Client: The target is the lysozyme inhibitor LprI N-terminal domain-containing protein from Pseudoalteromonas.

Target sequence: MLLSINALAQNDEKPCSKGKVLLQLQCLDQAIIDHKRTRQTWLTKLEKEVEIKQNNTGNTQLFLSFQRSKNSFDSYISDNCQWRYLNELPNSQQAALKYKRCELAVIDQQITILKGGY

Starting minibinder: DEQDEAKAKLYAGSPIFNLRFGNRPGVDVWEAFKKFLKLAETEEGKEKILKMSDEEIIKEFEKYLN

The two are predicted to dock like this:
């Protein structure tokens, strides 16, 4: 109980929270790259399934709707994380940390949804 | 590691590069940023970066998009 992570002040619960700011920013960029690759793998899998279903049913809007969803998510990352960056200025290093942690978190949530979806 | 304040400054500005240049067709901001980071690999480059304003850094980065 006293040794649980929840009981230990919770100072470093965020991903890539160790070390000086440069180390954190580099760690976050690598994590974002890795998460984007994982997301693309799941998107490719789902795209094949959606394409097969469209071919089988003749519903020509299915694949287009899937593609619009992908594009909307990319826009959401930028918009959602952009205001968090601007909110921290003029502290540029903290602003970058907030943006990259936001981006990582949002992509991680999308991966969870893709793994559970069709 | 605290030693590379020039790199830290470039990484701190990197989300602005996406904000300003990410919507241009044919531009790969991440590839340009990797090239830009090489400025911080020499001591002369590090000193230059540390003296630049945020806007000067963005203007300098723009040169790597072409």
């Amino acid at each position: 109980m006293l040794l649980s992570i929840n009981a230990l002040a919770q100072n470093d619960e965020k991903p890539c929270s160790k070390g000086k700011v440069l180390l954190q920013l580099q760690c976050l960029d690598q994590a974002i790259i890795d998460h984007k690759r994982t997301r693309q793998t799941w998107l490719t899998k789902l795209e094949k399934e959606v394409e097969i279903k469209q071919n089988n049913t003749g519903n020509t809007q299915l694949f287009l709707s899937f593609q619009r969803s992908k594009n909307s998510f990319d826009s959401y990352i930028s918009d959602n994380c952009q205001w968090r960056y601007l909110n921290e200025l003029p502290n540029s290093q903290q602003a970058a940390l907030k943006y990259k942690r936001c981006e990582l978190a949002v992509i991680d949530q999308q991966i969870t949804i893709l793994k559970g979806g069709y | 590691d605290e030693q590379d304040e020039a790199k830290a400054k470039l990484y701190a500005g990197s989300p602005i590069f996406n904000l300003r240049f990410g919507n241009r067709p044919g531009v790969d901001v991440w590839e340009a940023f990797k090239k830009f980071l090489k400025l911080a690999e020499t001591e002369e480059g590090k000193e230059k970066i540390l003296k630049m304003s945020d806007e000067e850094i963005i203007k300098e980065f723009e040169k790597y998009l072409n």

Consultant: None of these binders has been made or tested, so all structures and binding effects are predictions.

Client: What does Y11I/G13D do in the binder's first helix?

Consultant: The predicted effect is negative. Binder Y11 originally lies against target L22, L25, Q26 and D29, while G13 grazes target Y85. The variant has no reliable pose, so either losing the ring or adding a charge could be responsible.

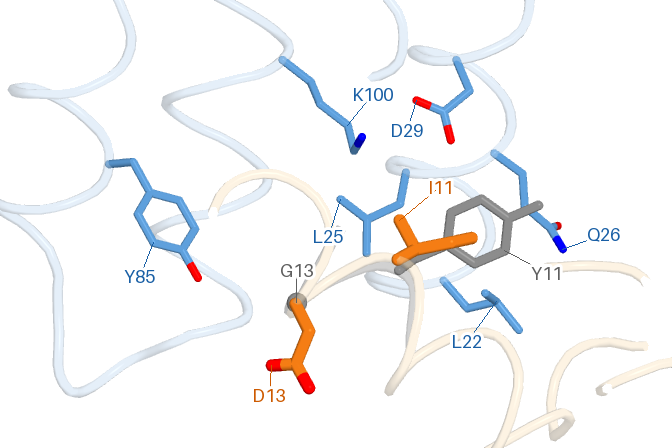
Y11I/G13D, with old side chains gray, new ones orange, and target L22, L25, Q26, D29, Y85 and K100 blue. Throughout, dashed lines are the polar contacts of just the one model drawn; the text counts only contacts that most of the models share.

Client: And K7Y/Y11N?

Consultant: It is computed to be unfavorable. Both original residues rest on target L22, so the pair may disturb that nonpolar packing, but the new arrangement is too uncertain to tell.

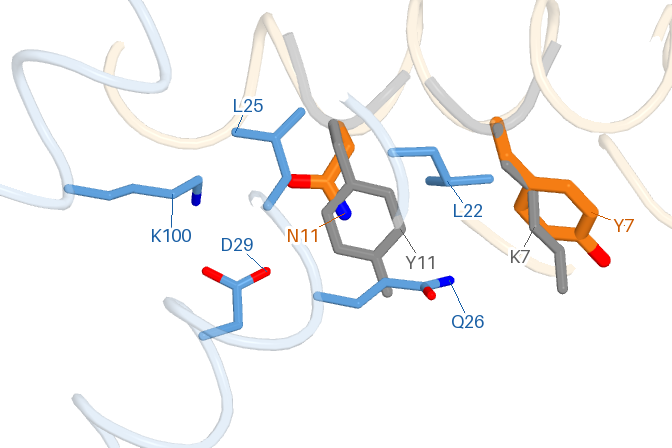
K7Y/Y11N beside target L22, L25, Q26 and D29.

Client: What about D4N, in the binder's opening loop?

Consultant: The predicted effect is neutral. Asparagine meets target L22 as aspartate does, suggesting the charge is dispensable. Binder Y11 also loses contact with target D29, without evident cost.

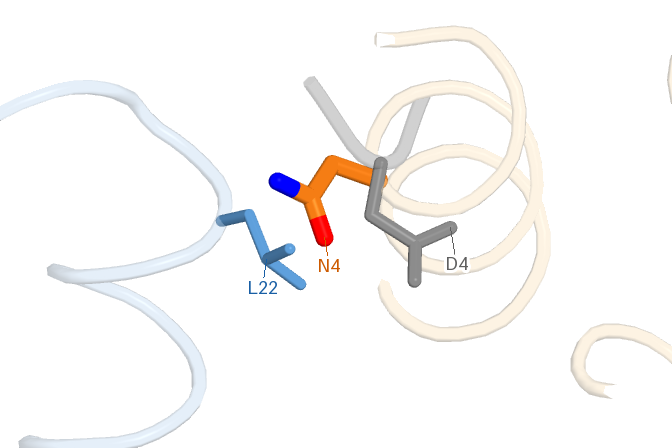
D4N beside target L22.

Client: How does D1W fare?

Consultant: This mutation is computed to be unfavorable. The binder's terminal aspartate only brushes target L22 and L23. Tryptophan offers more nonpolar surface, but there is no dependable pose to explain the result.

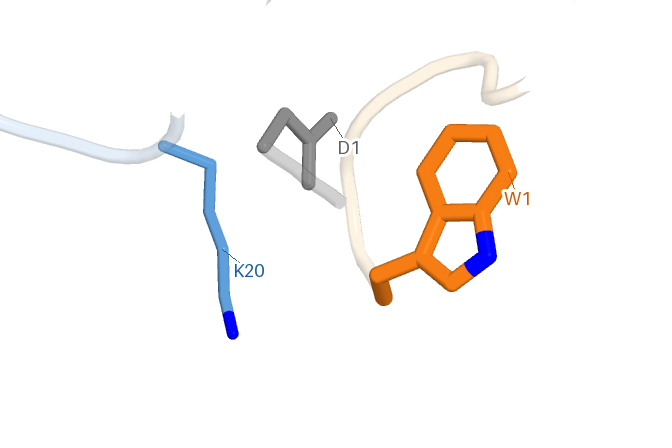
D1W, laid onto the earlier design's pose, with target K20.

Client: And D4L?

Consultant: The predicted effect is negative. Leucine might seem a natural partner for target L22, which binder D4 touches, yet the variant cannot be placed confidently and the cause is unclear.

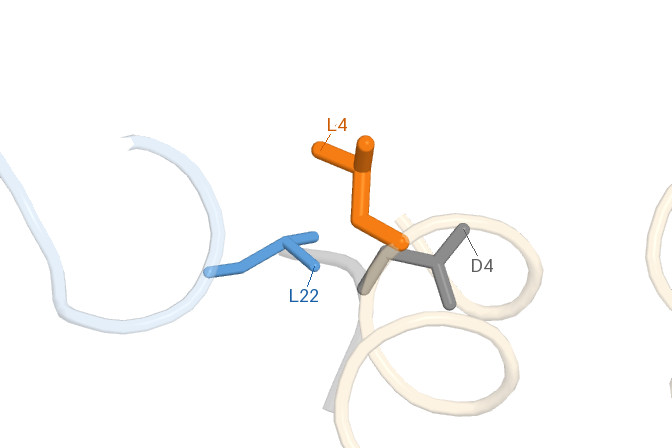
D4L next to target L22.

Client: What happens with E2D/Y11N?

Consultant: The pair is computed to be neutral, so the start remains the current lead. Binder position 2 lets go of target K20. Binder N11 keeps only target L25 from tyrosine's packing but hydrogen-bonds to target D29 and K100, which may compensate.

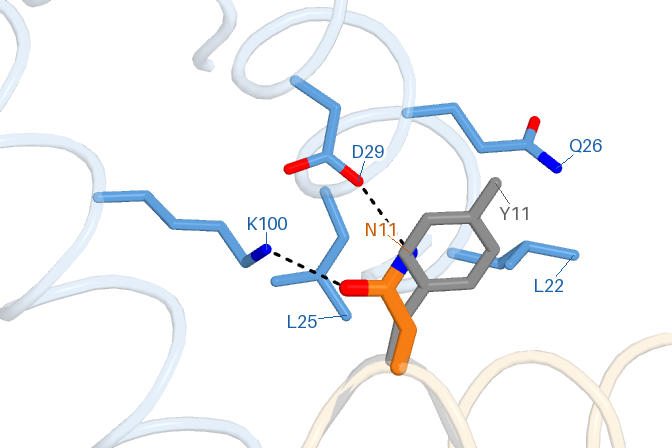
Y11N among target L22, L25, Q26, D29 and K100.

Client: What about A12N/L19H, both in the first helix?

Consultant: The predicted effect is positive, and this becomes the current lead. Like alanine, binder N12 sits against target S92 and Q93, with a backbone hydrogen bond to Y85. Binder H19 keeps leucine's contact with target Q82 and adds a hydrogen bond to S78. Elsewhere, binder N18 reaches target Y99, while Y11 leaves target D29. Neither mutation can be credited alone.

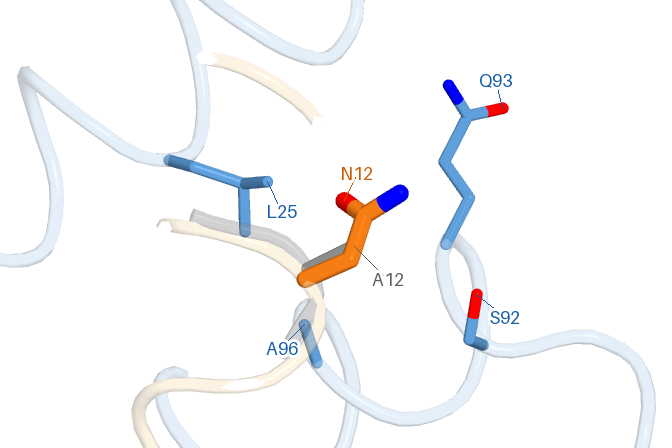
A12N with target L25, S92, Q93 and A96.

Client: How does Y11A/N12S compare with that?

Consultant: It is computed to be strongly unfavorable. Alanine removes the ring covering target L22, L25 and Q26, and serine shortens the side chain beside target S92 and Q93. Lost packing is plausible, though no trustworthy pose confirms it.

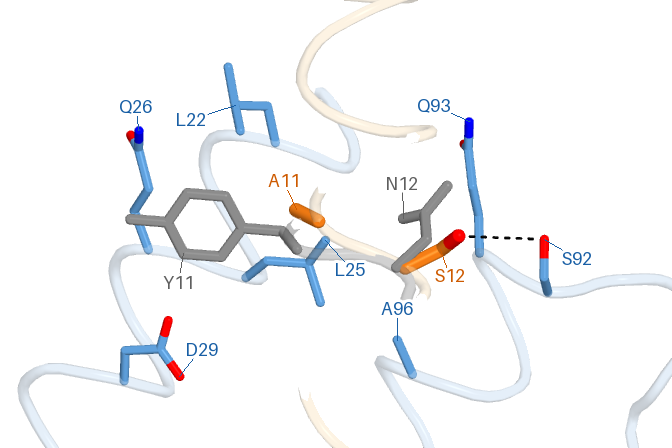
Y11A/N12S with target L22, L25, Q26, S92 and Q93.

Client: And H19F alone?

Consultant: Its predicted effect is positive, and F19 joins the current lead. The hydrogen bond to target S78 goes, but phenylalanine lies against target Y85 as well as Q82. Nonpolar aromatic packing apparently outweighs that polar bond.

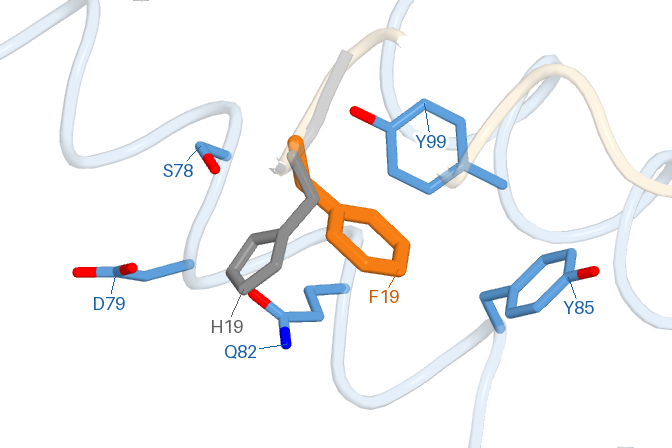
H19F near target S78, Q82 and Y85.

Client: What does Y11L do?

Consultant: The predicted effect is strongly negative. Leucine still touches target L22 and L25 but misses Q26. Since asparagine is tolerated in the E2D/Y11N trial, this site may need either a broad ring or polar bonding, and leucine supplies neither.

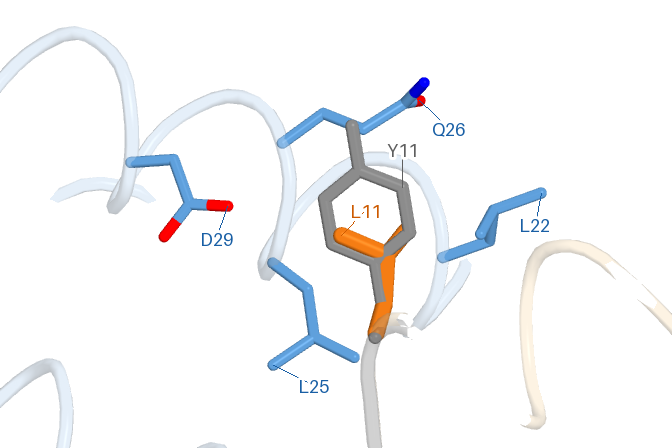
Y11L facing target L22, L25, Q26 and D29.

Client: And A8L/N12T?

Consultant: This pair is computed to be favorable and enters the current lead. Where alanine only skims target L22, binder L8 nestles against target V21 and L22, a good nonpolar match. Binder T12 retains target S92 and Q93 but loses the backbone bond to Y85. The binder's loop also engages: D1 forms a backbone hydrogen bond with target K20, and Q3 touches target K20 and bonds to the V21 backbone. Each mutation's share is unresolved.

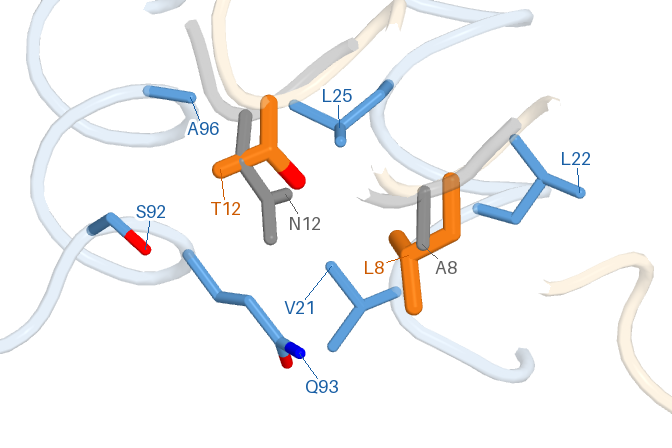
A8L/N12T with target V21, L22, S92 and Q93.

Client: What comes of T12H/N18Y?

Consultant: The predicted effect is negative. Binder H12 adds a hydrogen bond to target S92 and a backbone one to Y85, while binder Y18 stays on target Y99. However, binder D1, Q3 and Y11 lose contacts with target K20, L22 and D29, respectively. Those losses may outweigh the local gains.

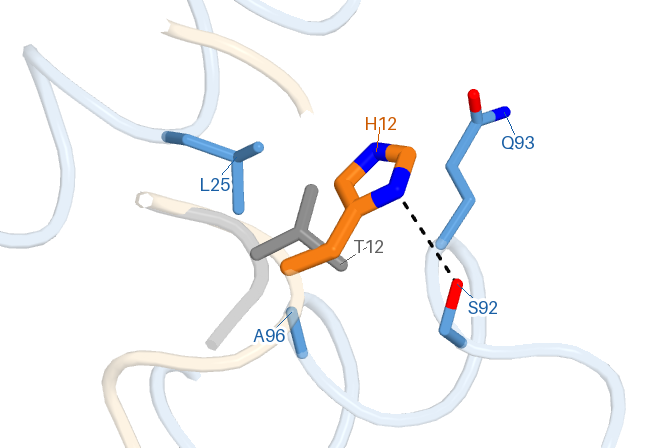
T12H beside target L25, S92, Q93 and A96.

Client: How about S14W/F19L?

Consultant: It is computed to be highly unfavorable. Binder position 14 trades its hydrogen bond to target K100 for packing on Y99, and binder L19 keeps target Q82 but loses Y85. Binder T12 gains contacts while Y11 and P15 shed some. Either mutation could be costly.

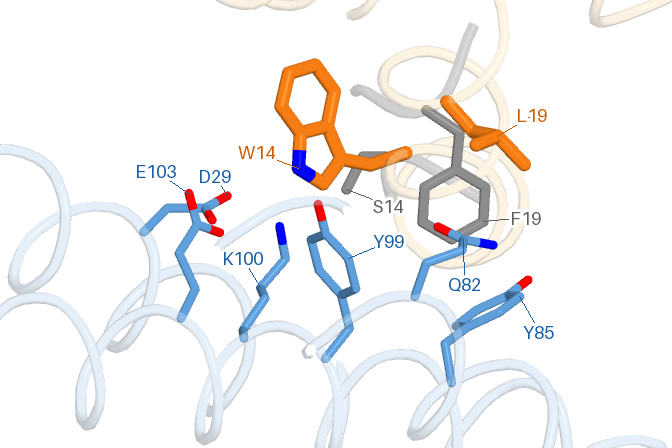
S14W/F19L with target Q82, Y85, Y99 and K100.

Client: And Y11F/S14F?

Consultant: The predicted effect is large and negative. Both hydroxyls disappear: binder F11 keeps target L22, L25 and Q26 but loses D29, and binder F14 merely grazes target K100. Binder N18 gains a hydrogen bond to target Y99, while the loop loses bonds to target K20 and V21. The target's charged D29 and K100 probably prefer polar neighbors.

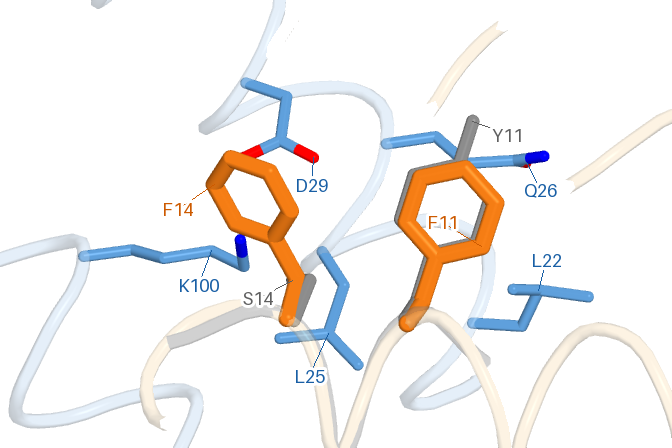
Y11F/S14F near target L22, L25, Q26, D29 and K100.

Client: What does D4V/T12H give?

Consultant: It is computed to be very unfavorable. In the current lead, D4 hardly reaches target L22 and T12 rests on target S92 and Q93. The variant's placement is uncertain, so contacts cannot explain the drop.

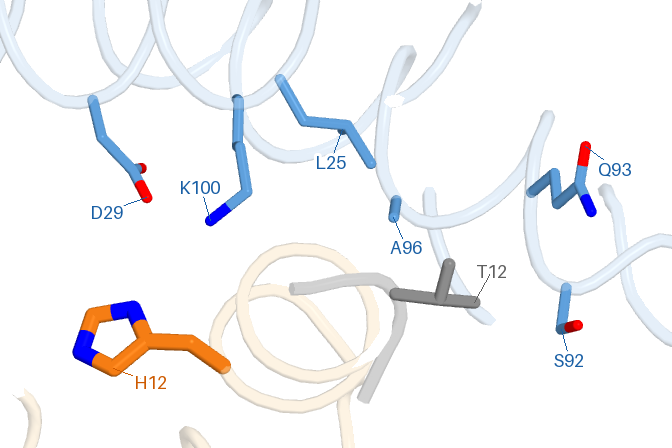
T12H, laid onto the earlier design's pose, with target L25, S92, Q93 and A96.

Client: And Q3V/F19K?

Consultant: Here the predicted effect is strongly negative. Valine cannot make glutamine's side-chain hydrogen bonds to the target backbone at V21 and L22. Binder K19 forms a salt bridge with target D79 instead of packing on Q82 and Y85. The binder shifts and loses further contacts with target K20, V21 and S92, which the salt bridge apparently cannot repay.

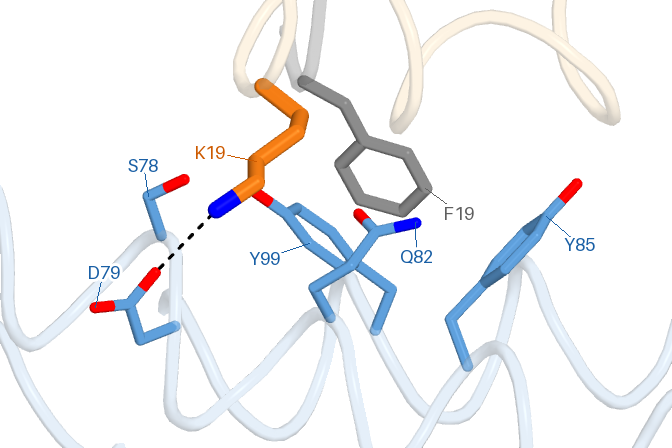
F19K with target D79, Q82 and Y85.

Client: What about Q3Y/P15W?

Consultant: This trial is computed to be sharply unfavorable. It replaces the glutamine bonded to the target backbone and the compact proline tucked against target Y85, A96 and Y99. The large rings may not fit, but no reliable pose shows that.

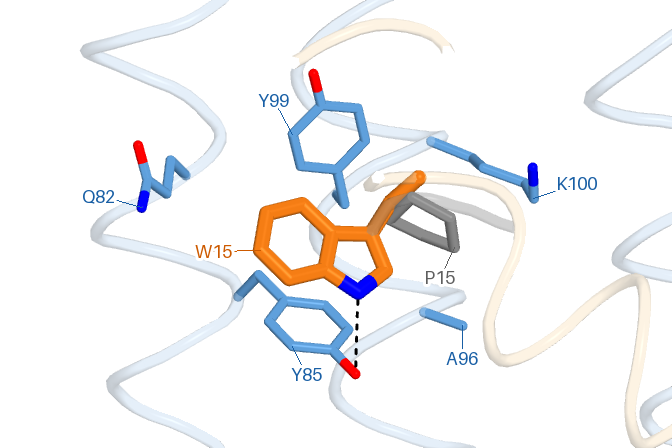
P15W among target Y85, A96 and Y99.

Client: How does Q3F/T12K fare?

Consultant: The predicted effect is negative. Binder K12 preserves contact with target S92 and Q93. Binder F3 touches target K20 but gives up L22 and the backbone bonds, and binder D1 loses its bond to target K20. The loop looks the likelier cause, though it is not isolated.

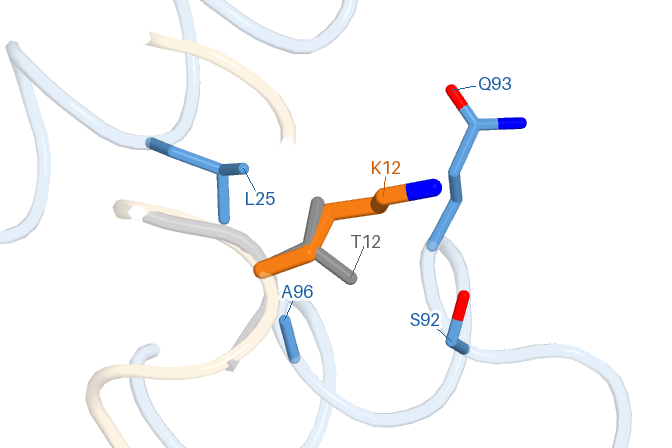
T12K next to target L25, S92, Q93 and A96.

Client: And L8Q/W30F?

Consultant: It is computed to be strongly unfavorable. Polar Q8 only brushes target L22 and Q93, giving up leucine's packing, and binder Q3 loses its bonds to the target backbone. In the binder's second helix, position 30 moves from target D29 and I33 to I32, I33 and K36. Both mutations may contribute.

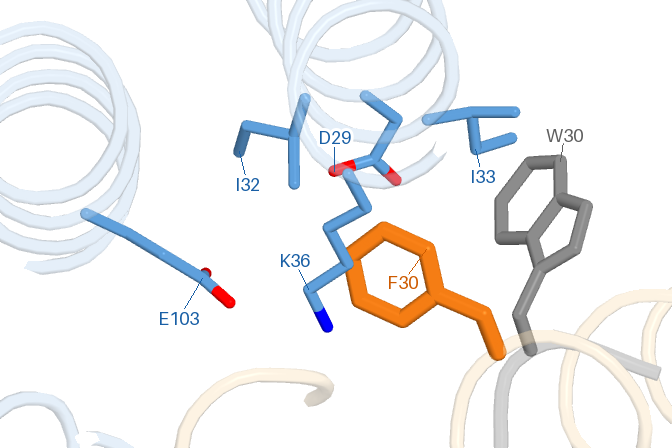
W30F with target D29, I32, I33 and K36.

Client: Which design ranks highest overall?

Consultant: The one carrying A8L/A12T/L19F relative to the start. The combined predicted effect is strongly positive, and its interface is modelled with confidence.

Its sequence: DEQDEAKLKLYTGSPIFNFRFGNRPGVDVWEAFKKFLKLAETEEGKEKILKMSDEEIIKEFEKYLN

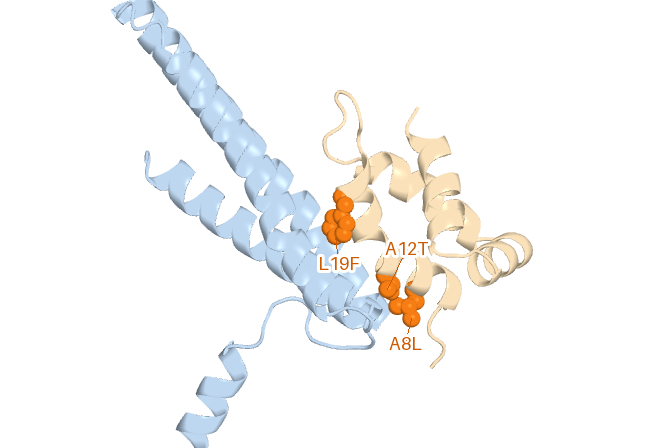
The whole final complex, with the target pale blue, the binder pale orange and side chains that differ from the start as orange spheres.

Client: What does this target want from a binder?

Consultant: The predictions favor a first helix that spans two target patches. On one, binder L8 supplies a nonpolar side chain for target V21 and L22, assisted by binder K7, while Y11 lays a broad ring with a polar tip across target L22, L25, Q26 and D29. On the other, the binder's compact P15, aliphatic I16 and aromatic F19 gather around target Y85, with binder N18 against target Y99. Single mutations support tyrosine over leucine at binder position 11, and phenylalanine over histidine at 19.

The other preferences rest on paired mutations and are less certain. They point to glutamine at binder position 3 for the target backbone, threonine at 12 beside target S92 and Q93, a small hydrogen-bonding serine at 14 for target K100, and tryptophan at 30 against target D29 and I33.

The predictions disfavor designs with aliphatic residues at binder positions 4 or 11, bulky rings at 14 or 15, or replacements for Q3, L8 or F19. They also suggest that a new hydrogen bond or salt bridge is a poor trade when it disrupts packing across the interface.